The target is the bacterial outer spore coat protein CotE.

Target sequence: MADITGKLEHDAAAPLTNSFREIITKAVCGTGKNYFKYTEVLAIPVGRTPSSILGSSVTRLKLTEPLITETAGDGTKNVRVSGTFDINVWYAYNDDQATDVAKETVKFTEVIPISNVSENILGQVDARAVLIKSPQCHKTVITVNNQIQADIELGIYAEIVGETKVFVQVYSETEDE

Starting minibinder sequence: MSSPAPTVRMGNLDDIEKDKLERLARQYDALVERFIRDHPDDDSTALAFAMELSGAIRAARRR

Modelled complex:
Amino acid sequence: MADITGKLEHDAAAPLTNSFREIITKAVCGTGKNYFKYTEVLAIPVGRTPSSILGSSVTRLKLTEPLITETAGDGTKNVRVSGTFDINVWYAYNDDQATDVAKETVKFTEVIPISNVSENILGQVDARAVLIKSPQCHKTVITVNNQIQADIELGIYAEIVGETKVFVQVYSETEDE
Amino acid sequence: MSSPAPTVRMGNLDDIEKDKLERLARQYDALVERFIRDHPDDDSTALAFAMELSGAIRAARRR
Repeated sequence: MADITGKLEHDAAAPLTNSFREIITKAVCGTGKNYFKYTEVLAIPVGRTPSSILGSSVTRLKLTEPLITETAGDGTKNVRVSGTFDINVWYAYNDDQATDVAKETVKFTEVIPISNVSENILGQVDARAVLIKSPQCHKTVITVNNQIQADIELGIYAEIVGETKVFVQVYSETEDE
Repeated sequence: MSSPAPTVRMGNLDDIEKDKLERLARQYDALVERFIRDHPDDDSTALAFAMELSGAIRAARRR
């Protein structure tokens, strides 16, 4: 029997023969999600009276990398996510006699609070994010001021990932022979 | 990070008179060609609308 014992006599709840081994592993150290809403008014050329919304699209979503991890003044960890997307609204104007596309690029910077932050993070963390709700124009209207207004919703899930120190219990099984 | 396909939502084309809708479709075809020519790096807008609009107009004309 080759147990490593000695200095852990104070481990009253532990198995009779064990040792602890330190490992360092990359792990998710916190997660968060948030939803963001945008209301955008798209420019149309002077002299056009929009009369119908024919369709809308969101295109060219790009997230700015690397994502930024931050510690707020109250100690809260956040992931700052920036990016752009294009809103396109195909409309008819002047009593539906003609058509054009109104286009706007939205630049955004949003903050996702991170919960369940691990206590044993070693060094810096990296952030990663994915969409849980792709941006979509869920409402596009012609306003009373003859403008085109689009409402967009975006959902983002973020994680921080870092090296963490984990103590694992290693059990030695002893057989009498 | 995601590089998603365009999301597209059609408006209510049933409220547009069919002869106007046909004229709008022809004007839109010219608009698509202009967008492709003038914005070669932004053709996704024109393609998304062209595909959805053409299908929707043909469906509306047959109804």

All structures and binding effects described here are computed predictions, with no experimental measurements behind them.

## Design 1: Ser44Ala

Problem: What does Ser44Ala, in the binder's second helix, do to the starting design?

Solution: Predicted binding is reduced. Neither serine nor alanine keeps a steady contact with the target, so the cause is unclear, although binder Tyr28 does lose touch with target Trp90. The starting sequence remains the working design.

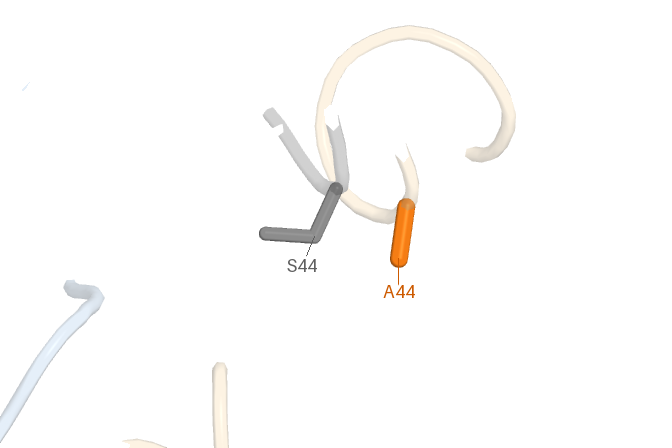
Ser44Ala with the old binder laid onto the new pose, the old side chain gray and the new one orange; target residues, blue in close-ups, are too distant to appear. The close-ups each come from a single predicted structure, whose polar contacts are dashed; the text follows the consensus of the predictions, so the two can differ.

## Design 2: Leu53Phe/Ile57Leu

Problem: How does Leu53Phe/Ile57Leu, a pair of hydrophobic swaps in the second helix, fare?

Solution: It comes out ahead in the prediction. Neither position steadily touches the target, before or after, but binder Arg23 now rests against target Gln97, and binder Gln27 against target Thr99. Altered packing within the binder may be responsible, though neither change can be credited alone. Both enter the working design.

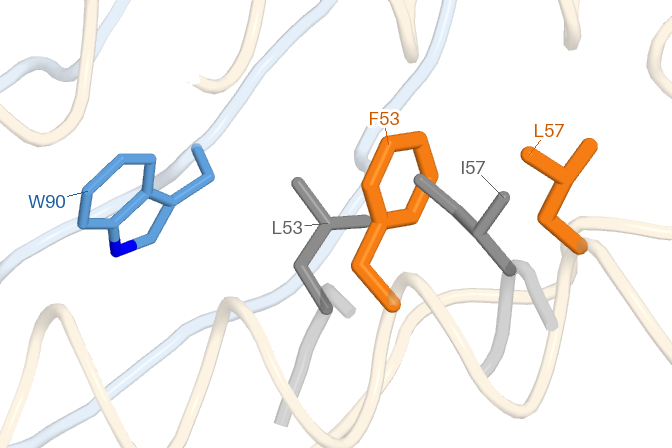
Leu53Phe/Ile57Leu, shown with target Trp90.

## Design 3: Arg9Ile/Gly11Asp

Problem: What follows from Arg9Ile/Gly11Asp in the binder's N-terminal loop?

Solution: Predicted binding is sharply reduced, and no reliable pose emerges. In the working design, Arg9 and Gly11 form backbone hydrogen bonds with target Ser56 and Leu54, much as a neighboring strand would. Arg9 also lies against target His138 and hydrogen bonds to its backbone. Isoleucine cannot make side-chain hydrogen bonds, and aspartate may crowd the space around glycine; either could be at fault. The pair is dropped.

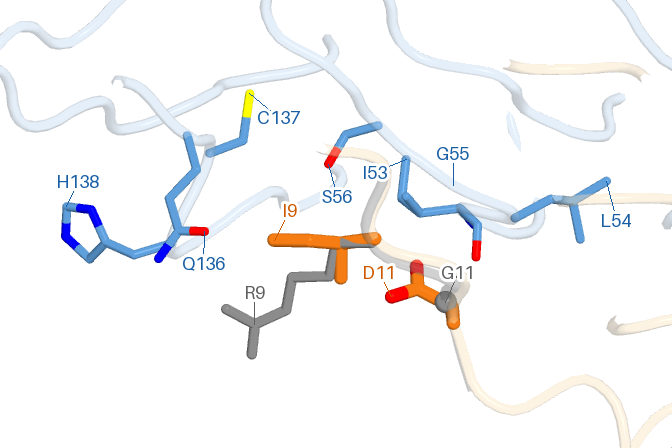
Arg9Ile/Gly11Asp beside target Leu54, Gly55, Ser56 and His138.

## Design 4: Phe35Pro

Problem: What is the effect of Phe35Pro in the first helix?

Solution: It is predicted to destabilize the complex greatly. The phenylalanine ring sits against target Trp90 and Val101, whereas proline makes no lasting contact. The salt bridge from binder Arg34 to target Asp100 also disappears. Proline removes hydrophobic bulk and, lacking a backbone NH, probably disturbs the helix too. Phe35 stays.

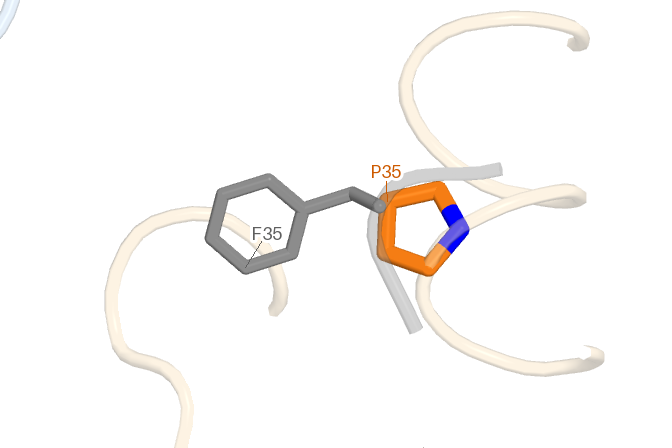
Phe35Pro with the old binder laid onto the new pose and no target residue near enough to draw.

## Design 5: Lys20Glu/Phe49Leu

Problem: How does Lys20Glu/Phe49Leu, with one change in each helix, compare?

Solution: It falls far behind in the prediction, with no dependable placement on the target. Binder Lys20 normally forms a salt bridge with target Asp95 and touches Asp96, so glutamate would face like charges. Binder Phe49 covers target Leu54, Gly55 and Trp90, a patch that the smaller leucine may fill poorly. The two effects cannot be separated, and neither change is kept.

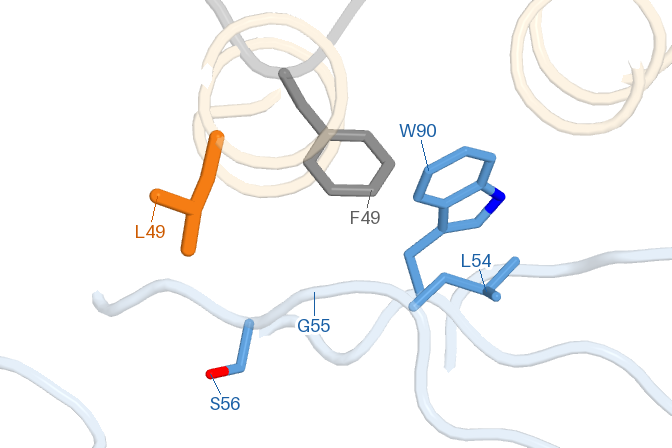
Phe49Leu beside target Leu54, Gly55, Ser56 and Trp90.

## Design 6: Leu24Phe

Problem: What happens with Leu24Phe in the first helix?

Solution: The change is expected to hurt. Leucine nestles among target Leu54, Ala92, Asp96, Ala98 and Thr99, and phenylalanine keeps all but Ala98. Binder Lys20 switches its salt bridge from target Asp95 to Asp96, and binder Ile16 leaves target Ser52. The larger ring seems to shift its neighbors, and Leu24 is retained.

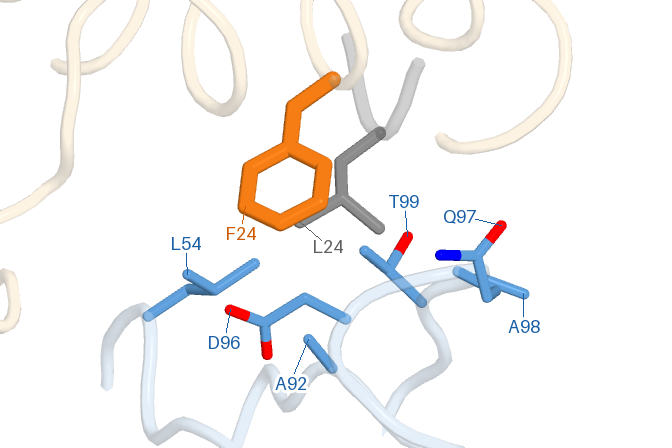
Leu24Phe among target Leu54, Ala92, Asp96, Ala98 and Thr99.

## Design 7: Asp43Ala

Problem: What does Asp43Ala, at the start of the second helix, do?

Solution: This design is predicted to bind much more tightly. Neither residue has a steady target partner. Elsewhere, binder Phe35 gains contact with target Lys103, while binder Thr7 loses a backbone hydrogen bond to target Val58, which hardly explains so large an effect. Alanine may favor the helix or ease repulsion among the binder's consecutive aspartates at 41 to 43. It joins Phe53 and Leu57 in the working design.

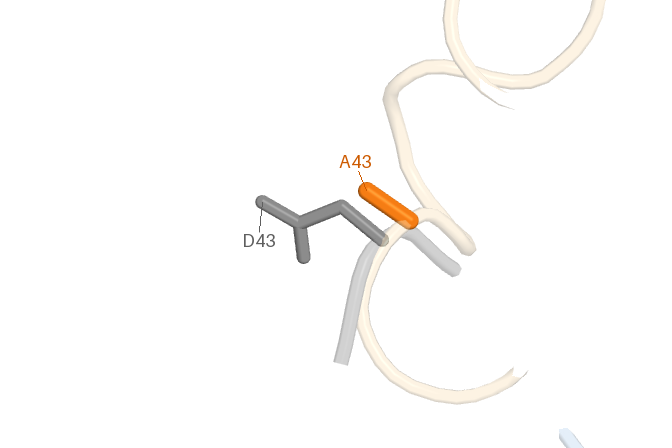
Asp43Ala, with no target residue within drawing range.

## Design 8: Ala46Tyr

Problem: How does the complex respond to Ala46Tyr in the second helix?

Solution: The design comes out behind in the prediction. Alanine lies against target Trp90; tyrosine gives that up for a hydrogen bond to target Asn88. Binder Ile16, Lys20 and Gln27 each lose a contact too, suggesting that the bulky ring disturbs the wider fit. Ala46 remains.

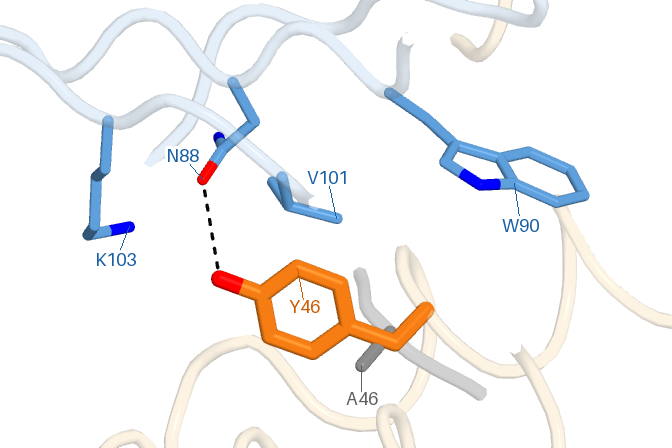
Ala46Tyr near target Asn88, Trp90, Val101 and Lys103.

## Design 9: Met10Leu/His39Met

Problem: What comes of Met10Leu/His39Met, in the N-terminal loop and the loop between the helices?

Solution: Predicted binding is greatly reduced. At binder position 10, either residue only grazes target Leu54 and Gly55. His39, however, rests on target Lys103, which methionine scarcely reaches. Binder Phe35 also loses Lys103, and binder Asp42 parts from target Thr59. This points toward position 39 without isolating it, and both changes are discarded.

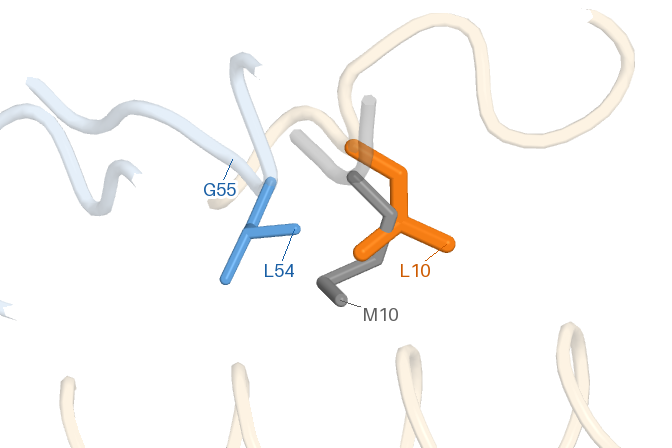
Met10Leu next to target Leu54 and Gly55.

## Design 10: Gln27Phe

Problem: What does Gln27Phe in the first helix do?

Solution: It is expected to hurt severely, and the binder finds no convincing pose. Gln27 hydrogen bonds to the backbone of target Gln97 and Thr99 while lying against Ala98 and Thr99. A phenyl ring cannot replace those bonds and may leave the target's backbone groups covered but unpaired. Glutamine stays.

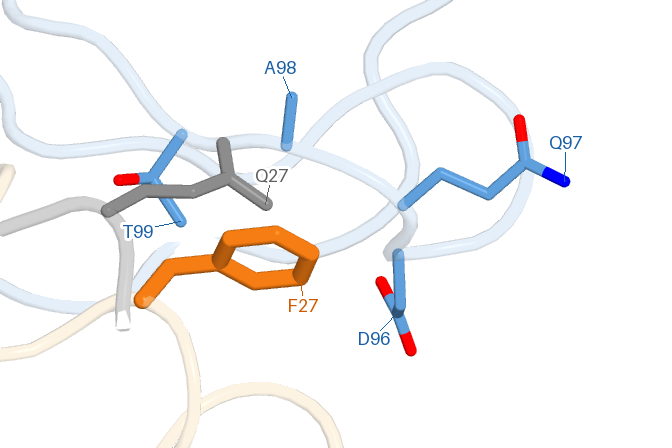
Gln27Phe beside target Asp96, Gln97, Ala98 and Thr99.

## Design 11: Gln27Glu/Leu31Arg

Problem: How does Gln27Glu/Leu31Arg, placing opposite charges one turn apart in the first helix, perform?

Solution: It is predicted to bind more weakly. Binder Glu27 keeps the hydrogen bond to target Thr99 but loses the one to Gln97, plausibly because its carboxylate cannot donate. Binder Leu31 touches target Trp90, Thr99 and Asp100. Arginine keeps Asp100 and bonds to the Thr99 backbone, but leaves Trp90 and approaches the like-charged target Arg48. Either change could contribute, and neither is carried forward.

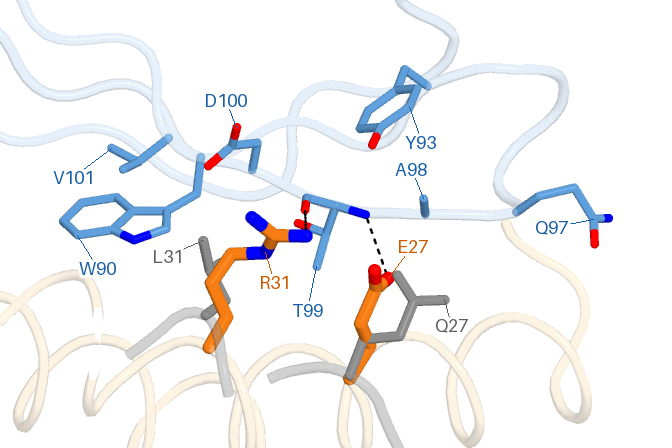
Gln27Glu/Leu31Arg with target Trp90, Gln97, Thr99 and Asp100.

## Design 12: Phe35Leu

Problem: What about Phe35Leu, an aromatic-to-aliphatic swap in the first helix?

Solution: Predicted binding drops steeply. Phenylalanine spans target Trp90, Val101 and Lys103, while leucine reaches only Val101. Binder Asp42 also loses its packing against target Thr59 and Arg60. Since leucine suits a helix well, the ring's breadth appears to matter in its own right. Phe35 is kept.

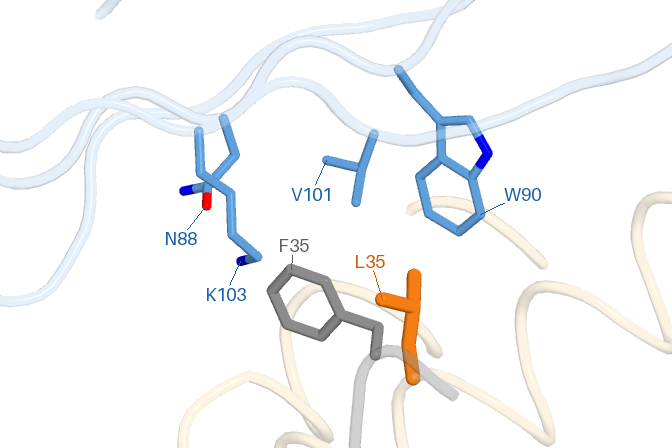
Phe35Leu near target Asn88, Trp90, Val101 and Lys103.

## Design 13: Leu24Tyr

Problem: How does Leu24Tyr in the first helix compare with the working design?

Solution: It comes out far behind in the prediction. Tyrosine keeps leucine's contacts with target Leu54, Ala92 and Thr99 but trades Ala98 for Asp96. As with phenylalanine here, binder Lys20 moves from target Asp95 to Asp96, and binder Ile16 leaves target Ser52. The shared pattern suggests a site too snug for an aromatic ring, so leucine stays.

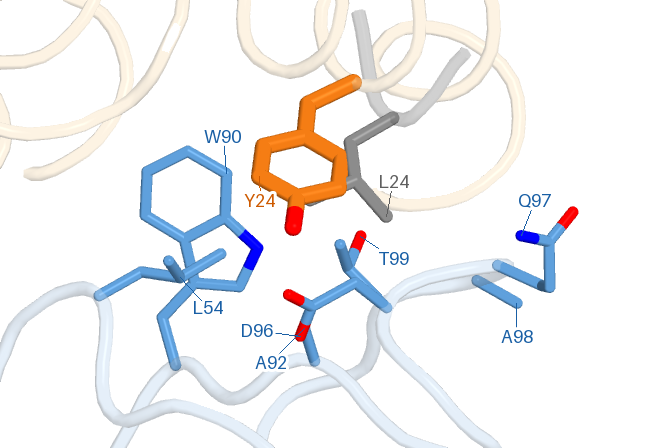
Leu24Tyr among target Leu54, Ala92, Asp96, Ala98 and Thr99.

## Design 14: His39Trp

Problem: What is the effect of His39Trp in the loop between the helices?

Solution: A large destabilization of the complex is predicted. Tryptophan touches target Lys103 just as histidine does, but binder Phe35 loses its own contact with that lysine. The bigger ring may get in its way, though one lost contact is a thin explanation. His39 is retained.

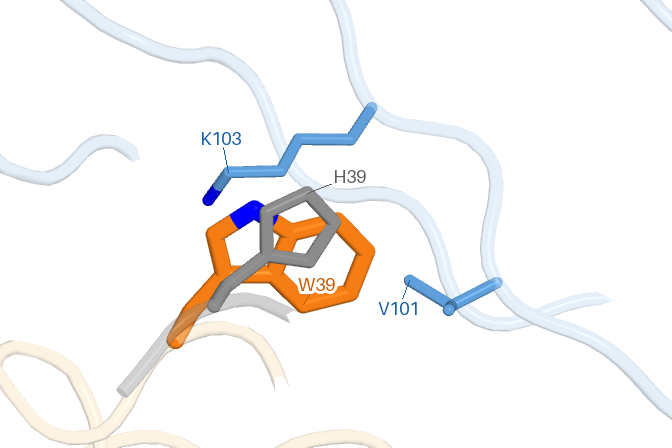
His39Trp beside target Val101 and Lys103.

## Design 15: Phe35Ala/Phe49Met

Problem: What happens with Phe35Ala/Phe49Met, which replaces a ring in each helix?

Solution: The design is predicted to bind far more weakly. Binder Ala35 holds none of phenylalanine's contacts with target Trp90, Val101 and Lys103. Binder Met49 keeps target Trp90 but loses Leu54 and Gly55. The other changes at 35 suggest that alanine alone could account for the result, so methionine's share is unknown. Both phenylalanines stay.

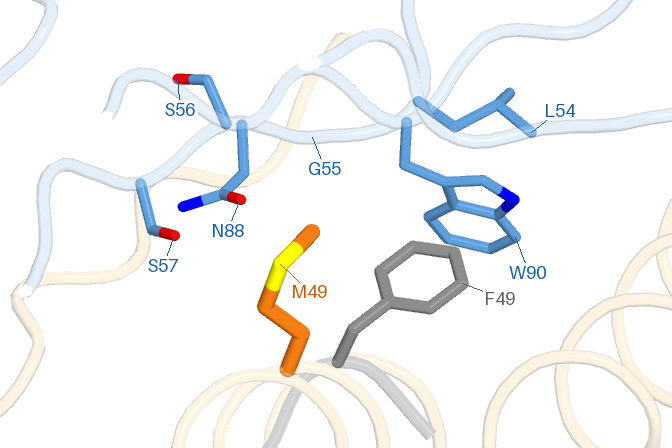
Phe49Met near target Leu54, Gly55, Ser56 and Trp90.

## Design 16: His39Pro

Problem: How does His39Pro, in the loop between the helices, fare?

Solution: Predicted binding is strongly reduced, with no trustworthy pose. Proline removes the ring that rests on target Lys103 and restricts the loop's backbone. Together with the tryptophan result, this suggests that histidine's particular size and shape suit the spot. The working design keeps it.

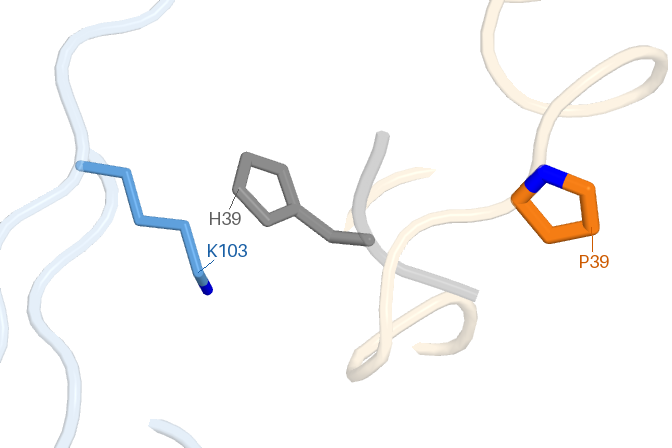
His39Pro laid onto the earlier design's pose, with target Lys103.

## Design 17: Val8Asp/Arg23Gln

Problem: What does Val8Asp/Arg23Gln, in the N-terminal loop and first helix, do?

Solution: The pair is expected to hurt badly, leaving the binder's position uncertain. Binder Val8 only brushes target Ser56 and Ser57, and binder Arg23 leans on target Gln97. These modest contacts do not explain the result. Aspartate may unsettle the strand-like segment, or glutamine may forfeit attraction to nearby target aspartates. Neither is adopted.

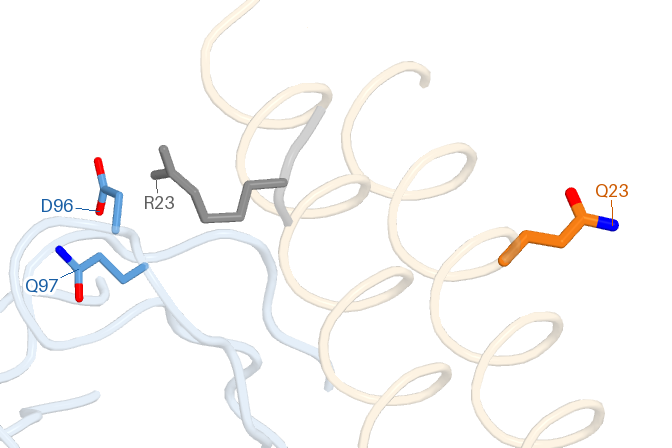
Arg23Gln laid onto the earlier design's pose, with target Asp96 and Gln97.

## What the predictions favor

The best design overall is Design 7, carrying Asp43Ala/Leu53Phe/Ile57Leu. It comes out far ahead of the start in the prediction, with a confidently modelled interface.

Final sequence: MSSPAPTVRMGNLDDIEKDKLERLARQYDALVERFIRDHPDDASTALAFAMEFSGALRAARRR

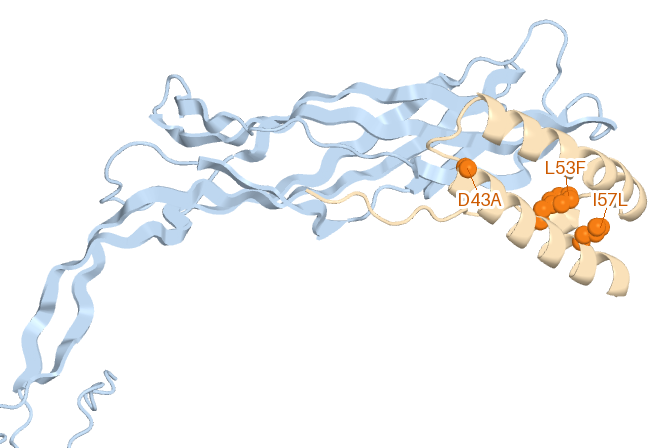
The whole final complex, with the target pale blue, the binder pale orange and side chains that differ from the start as orange spheres.

The predictions favor a hydrophobic cover for target Trp90 and its neighbors, built from a broad phenylalanine at binder position 35, a small alanine at 46, and probably Leu31 and Phe49. Binder position 24 suits a compact leucine, position 27 a glutamine that hydrogen bonds to the target backbone, and position 39 a histidine against target Lys103.

Around these, the final model pairs binder Arg9 and Gly11 with the target strand at Ser56 and Leu54. Binder Lys20, Arg34 and Asp42 form salt bridges with target Asp95, Asp100 and Lys103, respectively. These look worth preserving, though none is tested alone.

The predictions disfavor aromatic rings at binder positions 24, 27 and 46, smaller side chains at 35, tryptophan or proline at 39, and possibly new charges facing like charges. The predicted gains all come from changes at second-helix positions without steady target contact, although Ser44Ala shows that such changes can also be expected to hurt.